Interviewer: The target is sulfite reductase from Desulfobulbaceae, possibly a single domain of it: MASIEYGGSSFSVDEDGFLTNGMEEWNEQWVEYVKSEEGITDMTDEHWKVINALQDYYKKNGIAPMVRILSKTTGFPLKRIYELFPSGPGKGACKMAGLPKPTGCV

The starting nanobody, numbered sequentially along its chain, is: QVQLVESGGGLVQPGGSLRLSCAASGIISNLYIAGWYRQAPGKQRELVARSYTTLLTKYADSVKGRFTISRDNDKSTVYLQMNSLKPEDTAVYYCNIRWWGAGSPTSEESWGQGTQVTVSS

Folding the sequences together gives this model.
């Protein structure tokens, strides 16, 4: 068990840096922390579409979407998702969205 | 095309409450970003509240703790609950939705026509 301190907030994370309490612990400060780690200058509406799609899918299905599903749902090819989240759909986007570490093809 | 219908504005005394509604027709997914803006006479339009996901909203400092934005995903409707209203909240309030067609990477932005909120004794 580990924790991350950022901007006066404390977050409980697993060994890969994903929130152990998921979206219940998720807030704007977590987004700012991951944004900082990804080197993202400004969150755009495209970034929020990806996060929104991930959270919506997880609420409905109880698991993170496979990359193919995320790409189809957002209309963004994988290349674009990497441009938005340099660490990719798993370590970048799913982590920022407060989802647990995805299994499988992410 | 997405059309927005705003309702709930009116005249209210200071300390009162109002609930604004913005019904969006034509949205086919929950992947929209919605917000409320306001414009008082002679001033620039300013952000009041914006819902980025169902779990994250941002508020202008002047309304924090008094106003609450919420969404009904099944009805594609966005609400603004306004409590402890003050004369400085008097403005035309506009609903704004950024939305995407199914599987489309390209977004569109829609604005409502506005609803007047007047806070006066």
């Amino acid at each position: 068990m580990a924790s991350i301190e950022y901007g006066g907030s404390s977050f409980s994370v697993d060994e890969d840096g994903f929130l152990t309490n998921g979206m219940e612990e998720w807030n704007e400060q977590w987004v700012e922390y991951v944004k900082s780690e990804e080197g993202i200058t400004d969150m755009t509406d495209e970034h929020w579409k990806v996060i929104n799609a991930l959270q919506d899918y997880y609420k409905k299905n109880g698991i993170a979407p496979m990359v193919r599903i995320l790409s189809k749902t957002t209309g963004f090819p994988l290349k674009r998702i990497y441009e938005l989240f340099p660490s990719g759909p798993g370590k970048g986007a799913c982590k920022m969205a407060g989802l647990p570490k995805p299994t499988g093809c992410v | 095309q997405v059309q927005l219908v705003e309702s709930g504005g009116g005249l209210v005394q200071p300390g009162g409450s109002l609930r604004l509604s913005c019904a969006a027709s034509g949205i086919i997914s929950n992947l929209y970003i919605a917000g409320w803006y306001r414009q008082a006479p002679g001033k620039q339009r300013e952000l009041v509240a914006r819902s980025y996901t169902t779990l994250l909203t941002k508020y202008a400092d002047s309304v924090k703790g008094r106003f609450t934005i919420s969404r009904d995903n099944d009805k594609s409707t966005v609400y603004l609950q306004m409590n402890s209203l003050k004369p400085e909240d008097t403005a035309v309030y506009y609903c704004n939705i950024r939305w995407w067609g199914a599987g489309s990477p390209t977004s569109e932005e829609s604005w409502g026509q506005g609803t007047q909120v007047t806070v006066s004794s």

Designer: All structures and binding outcomes here are computed predictions, not measurements.

Interviewer: What is the net effect on binding of p.Ile33Glu/p.Ser104Glu?

Designer: A large predicted loss, with no reliable pose. In the parent, the best design so far, CDR1's Ile33 rests against target Asp45, and CDR3's Ser104 makes a backbone hydrogen bond to target Lys49. Glu33 might be repelled by Asp45, but the two edits cannot be judged separately.

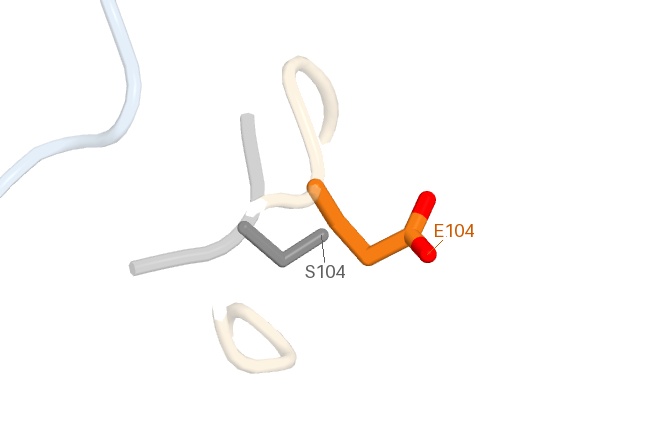
The p.Ser104Glu edit overlaid on the parent's pose, with old side chain gray and new orange; target residues, blue in close-ups, are too distant to appear. Each close-up shows one of several predicted models, with close polar atoms joined by dashes; the discussion ignores those that don't recur across predictions.

Interviewer: Does p.Tyr52His lose or gain affinity?

Designer: It is predicted to lose a great deal. Like the tyrosine, this CDR2 histidine lies against target Trp48 and keeps a backbone hydrogen bond to target Asn52. Binder Ile33 gains contact with Trp48, while binder Thr53 stops packing against target Gln55. These shifts hardly explain the loss; perhaps tyrosine's larger ring suits Trp48 better.

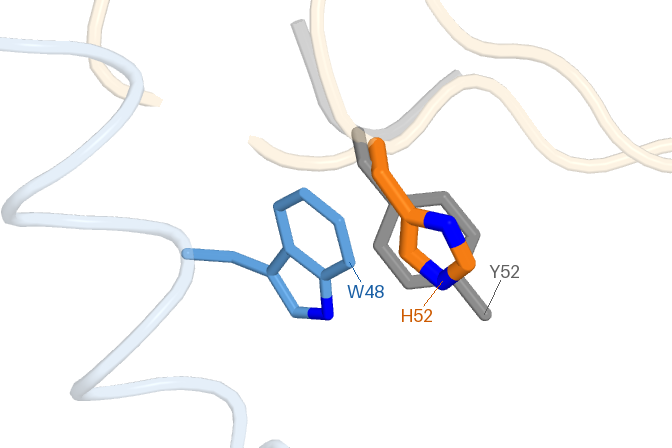
The p.Tyr52His edit with target Trp48.

Interviewer: How does p.Tyr52Arg rank against the parent?

Designer: Far below it in predicted binding, and without a dependable pose. Target Asp45 is nearby, but a flexible, charged arginine is probably a poor substitute for an aromatic ring against target Trp48.

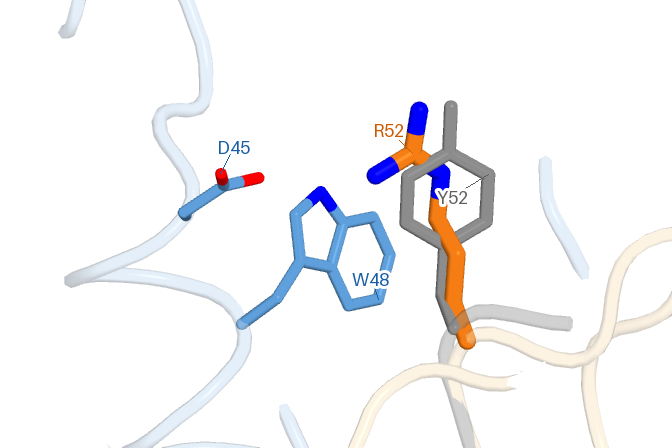
The p.Tyr52Arg edit with target Asp45 and Trp48.

Interviewer: Quick check on p.Tyr52Phe/p.Trp100Lys: gain, loss or wash?

Designer: A large computed loss. Phe52 still meets target Trp48 but lacks the backbone bond to Asn52. In CDR3, Trp100 covers target Asp45 and Lys49, whereas Lys100 lies against Glu46 and makes a backbone bond to Lys49.

Elsewhere, binder Arg50 loses its salt bridge to Asp45, Ser104 its bond to Lys49, and Pro105 its contact with target Phe76. Binder Ile33, Asp74 and Ser107 find new partners in Trp48, Lys60 and Asp45 respectively, apparently without compensating. Either edit could drive this rearrangement.

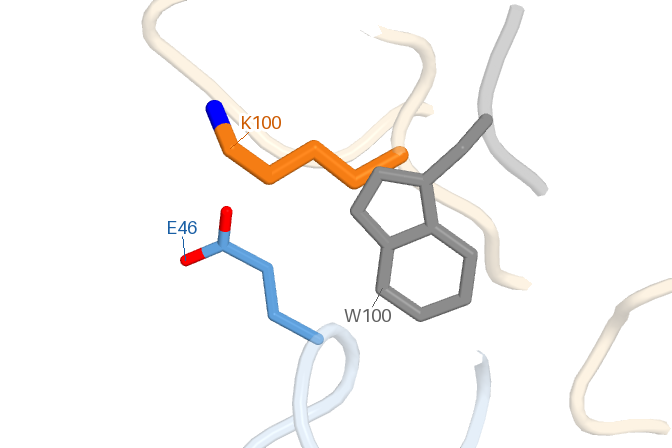
The p.Trp100Lys edit with target Glu46, the parent overlaid on the candidate's pose.

Interviewer: Does p.Asn30Leu/p.Leu55Pro strengthen or weaken the complex?

Designer: It weakens the modelled complex greatly, leaving its arrangement uncertain. In the parent, CDR1's Asn30 hydrogen-bonds to target Asp56, and CDR2's Leu55 nestles against target Met23, Trp26 and Lys59. A leucine side chain cannot make that bond, and proline offers less reach and constrains the backbone, so both edits are suspects.

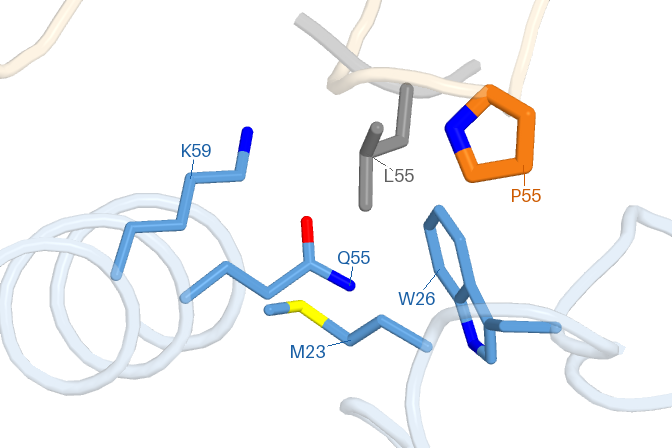
The p.Leu55Pro edit with target Met23, Trp26, Gln55 and Lys59.

Interviewer: What net effect does p.Leu55Arg have?

Designer: A clear loss in predicted binding. Arginine retains the contacts with target Met23 and Trp26 and adds a hydrogen bond to Met23's backbone. However, it gives up target Lys59, and binder Thr53 loses both its packing and its hydrogen bond with target Gln55. I infer that this largely nonpolar patch, with a positive lysine alongside, prefers leucine to another positive charge.

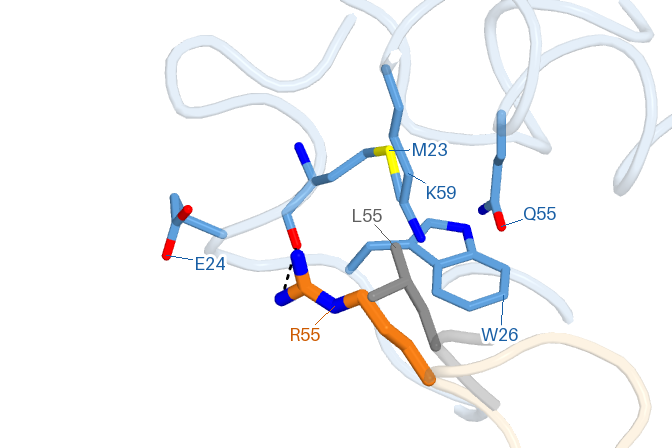
The p.Leu55Arg edit with target Met23, Glu24, Trp26, Gln55 and Lys59.

Interviewer: Is affinity gained or lost with p.Thr53Pro/p.Arg98Ile?

Designer: Much is lost in the prediction, and no credible pose emerges. The parent's Thr53 fits against target Trp48, Asn52 and Gln55, hydrogen-bonding to the last, while CDR3's Arg98 forms a salt bridge with target Asp45. The candidate removes both the hydroxyl and the positive charge, and either might be costly.

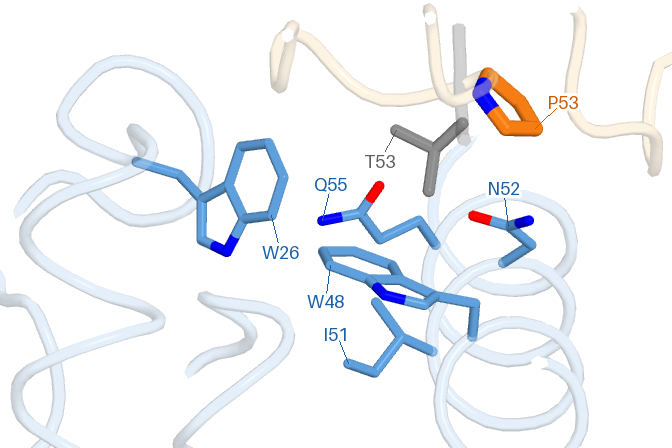
The p.Thr53Pro edit with target Trp26, Trp48, Ile51, Asn52 and Gln55.

Interviewer: Where does p.Tyr52His/p.Leu55Val rank?

Designer: Far below the parent in computed binding, with its placement unresolved. The shorter valine may struggle to span target Met23, Trp26 and Lys59 as leucine does. But His52, beside target Trp48, is already very unfavorable alone, so this says little about valine.

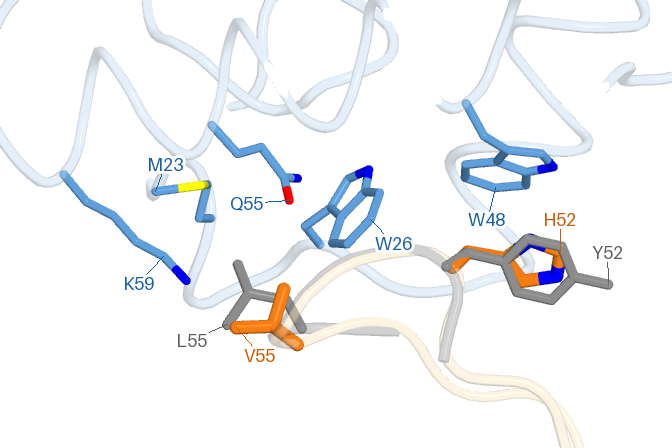
The p.Tyr52His/p.Leu55Val edits with target Met23, Trp26, Trp48, Gln55 and Lys59.

Interviewer: And p.Ser104Asp: gain, loss or wash?

Designer: A predicted gain, and this candidate becomes the parent. Aspartate keeps serine's backbone hydrogen bond to target Lys49. In CDR1, Tyr32 settles against target Asp45, Trp48 and Lys49, while Leu31 releases target Asn52 and Ala53, and Ile33 releases Asp45.

A negative charge may suit the neighborhood of Lys49, although no salt bridge appears. The earlier Glu104 comes paired with Glu33, so it neither supports nor rules out that idea.

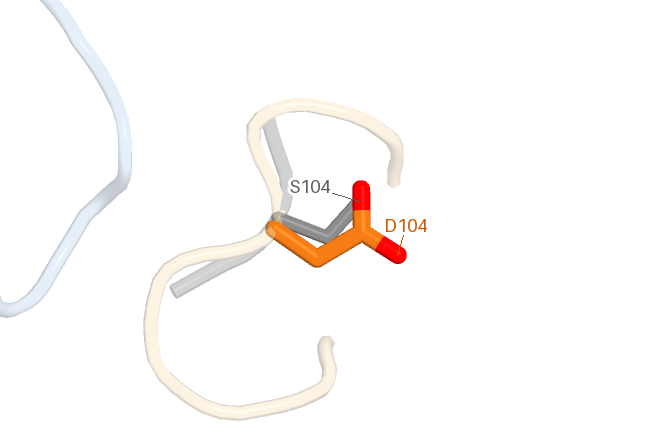
The p.Ser104Asp edit, with no target residue near enough to draw.

Interviewer: Does adding p.Thr57Ala/p.Trp99Ser strengthen or weaken the complex?

Designer: It strengthens it in the model, so both edits join Asp104 in the new parent. Neither position 57 in CDR2 nor 99 in CDR3 touches the target consistently, before or after. CDR1 shifts back: Leu31 regains target Asn52 and Ala53, Ile33 regains Asp45, and Tyr32 gives up its recent packing. Smaller side chains might let the loops settle differently, but the contacts do not explain the gain or show which edit supplies it.

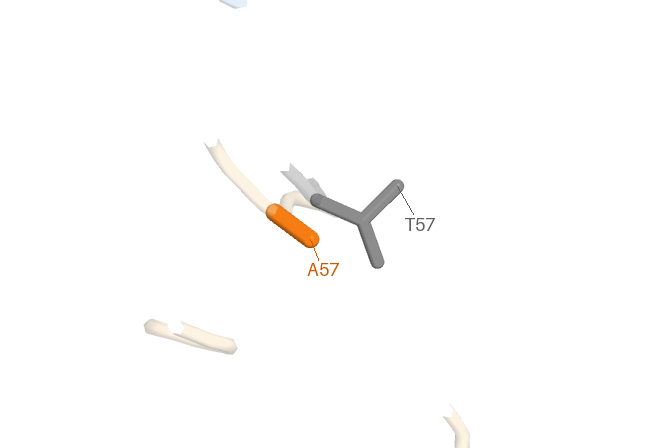
The p.Thr57Ala edit, with no target residue within drawing range.

Interviewer: What is the net effect of p.Arg50Asn/p.Trp100Glu?

Designer: A large drop in expected binding. CDR2's Arg50 forms a salt bridge with target Asp45, whereas Asn50 makes no lasting contact. Glu100 stays against target Lys49 and gains a salt bridge to it, but lacks tryptophan's contact with Asp45. Binder Pro105 also leaves target Gly75. The new charge pair seems insufficient to replace two contacts with Asp45, though each edit's share is unknown.

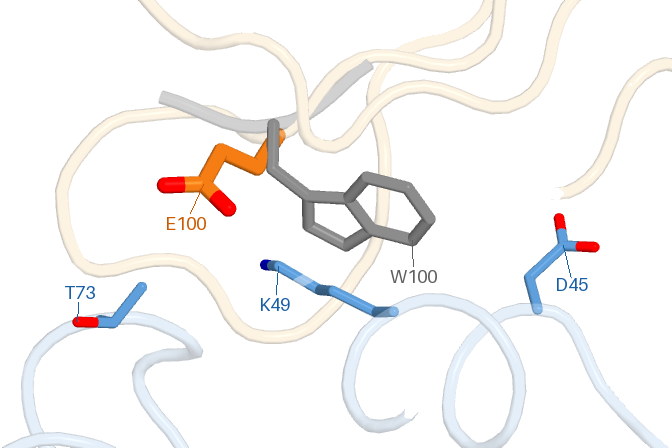
The p.Trp100Glu edit with target Asp45, Lys49 and Thr73.

Interviewer: Does p.Ile33Asn/p.Gly103Thr gain or lose affinity?

Designer: It loses heavily by prediction, with no trustworthy pose. Asparagine puts a polar group where Ile33 leans on target Asp45. CDR3's Gly103 only grazes the target from Lys72 to Gly75, and threonine could crowd that stretch or restrict the loop's bend. Either explanation remains possible.

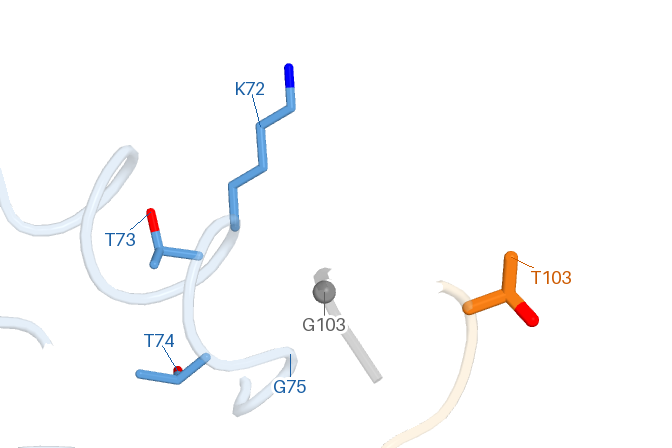
The p.Gly103Thr edit overlaid on the parent's pose, with target Lys72, Thr73, Thr74 and Gly75.

Interviewer: How does p.Thr54Ala rank?

Designer: About level with the parent in predicted binding, and it is not kept. CDR2's Thr54 hydrogen-bonds to target Lys59, while alanine merely brushes target Asn52. That bond appears dispensable, perhaps because water can satisfy a flexible lysine just as well.

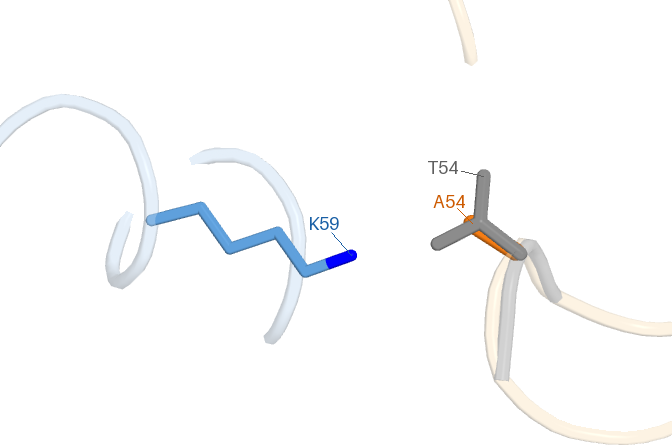
The p.Thr54Ala edit with target Lys59.

Interviewer: Gain, loss or wash for p.Ile28Thr/p.Thr54Ala?

Designer: A computed wash, so the parent stays. Position 28 in CDR1 has no persistent target contact as isoleucine or threonine. Ala54 again lacks the hydrogen bond, only skimming target Asn52 and Lys59. Since alanine alone is also neutral, Thr28 seems to matter little.

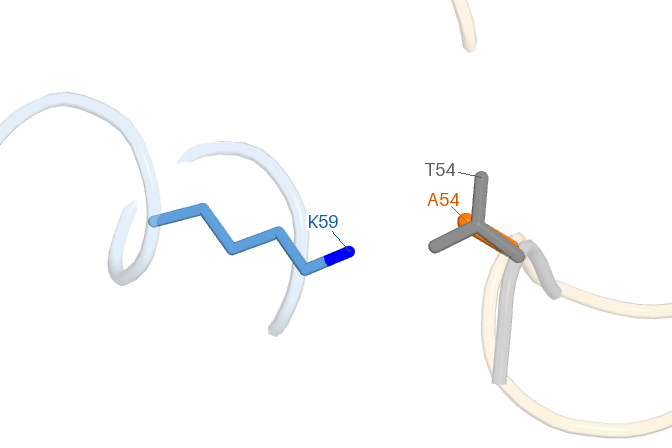
The p.Thr54Ala edit in this paired candidate, with target Lys59.

Interviewer: Does p.Leu31Ile/p.Leu56Asp strengthen or weaken binding?

Designer: It is predicted to weaken it sharply, and the pose becomes uncertain. The parent's Leu31 lies along target Lys49, Asn52 and Ala53, where isoleucine's different branching might fit poorly. CDR2's Leu56 sits against target Trp26, Glu28 and Trp48, so aspartate would bring a negative charge beside two aromatic rings and another acid. That looks the harsher change, but neither is tested alone.

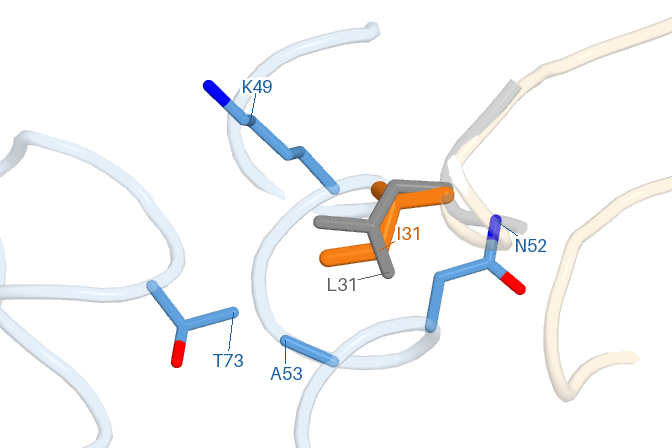
The p.Leu31Ile edit overlaid on the parent's pose, with target Lys49, Asn52, Ala53 and Thr73.

Interviewer: What does p.Tyr32Ser/p.Pro105Asp do to binding overall?

Designer: It brings a large predicted loss. Binder position 32 has only glancing contact with target Asn52 either way. Pro105 rests on target Gly75 and Phe76, while Asp105 keeps only Phe76. Binder Asn30 gains a backbone hydrogen bond to Asn52. These modest changes leave the size of the loss unexplained; proline's rigidity or tyrosine's bulk may help shape the loops.

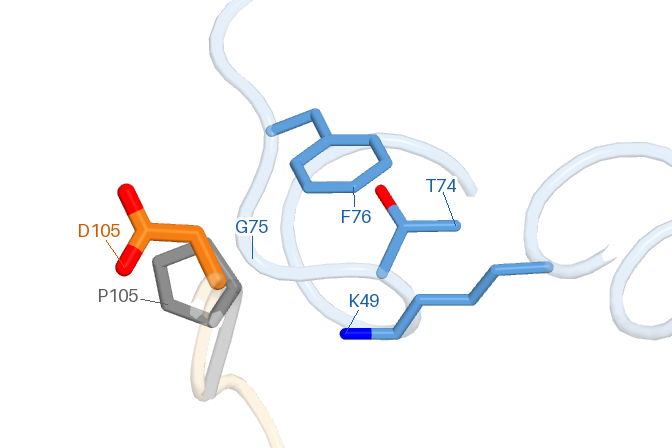
The p.Pro105Asp edit with target Lys49, Thr74, Gly75 and Phe76.

Interviewer: Which design is best overall?

Designer: The one carrying p.Thr57Ala/p.Trp99Ser/p.Ser104Asp, which ranks far above the start in predicted binding and has a confidently modelled interface: QVQLVESGGGLVQPGGSLRLSCAASGIISNLYIAGWYRQAPGKQRELVARSYTTLLAKYADSVKGRFTISRDNDKSTVYLQMNSLKPEDTAVYYCNIRSWGAGDPTSEESWGQGTQVTVSS

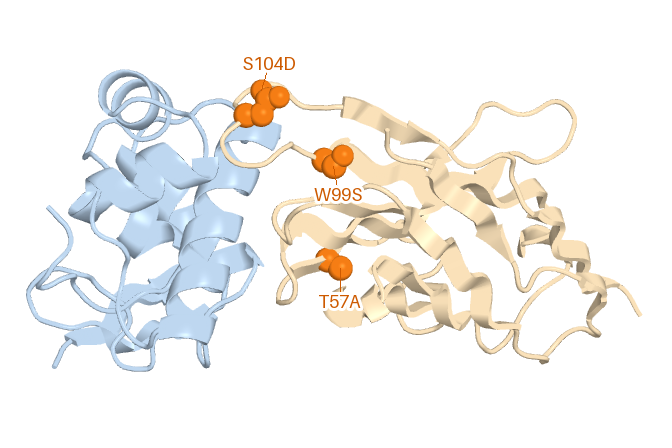
The final complex, with target pale blue, binder pale orange and side chains that differ from the start as orange spheres.

Interviewer: What does this target want from a binder?

Designer: The predictions favor an aromatic and nonpolar CDR2 surface: Tyr52 against target Trp48, Leu55 against Met23 and Trp26, and Leu56 against Trp26 and Trp48. Single edits support Tyr52 and Leu55 directly.

Around that core, the favored design meets target acids with complementary groups: Arg50 and Arg98 at Asp45, Lys58 at Glu28, and Asn30 at Asp56. Binder Thr53 bonds to target Gln55, while binder Leu31, Ile33, Trp100 and Pro105 supply further packing. The case for these rests on modelled contacts and, for most, paired edits.

The predictions also favor aspartate at binder position 104 and the small Ala57 and Ser99 together, while positions 28 and 54 appear tolerant. They argue against histidine or arginine at 52 and arginine at 55 and, more tentatively, against prolines at 53 or 55, acids facing target Asp45 or Glu28, and trading established packing for a new polar bond.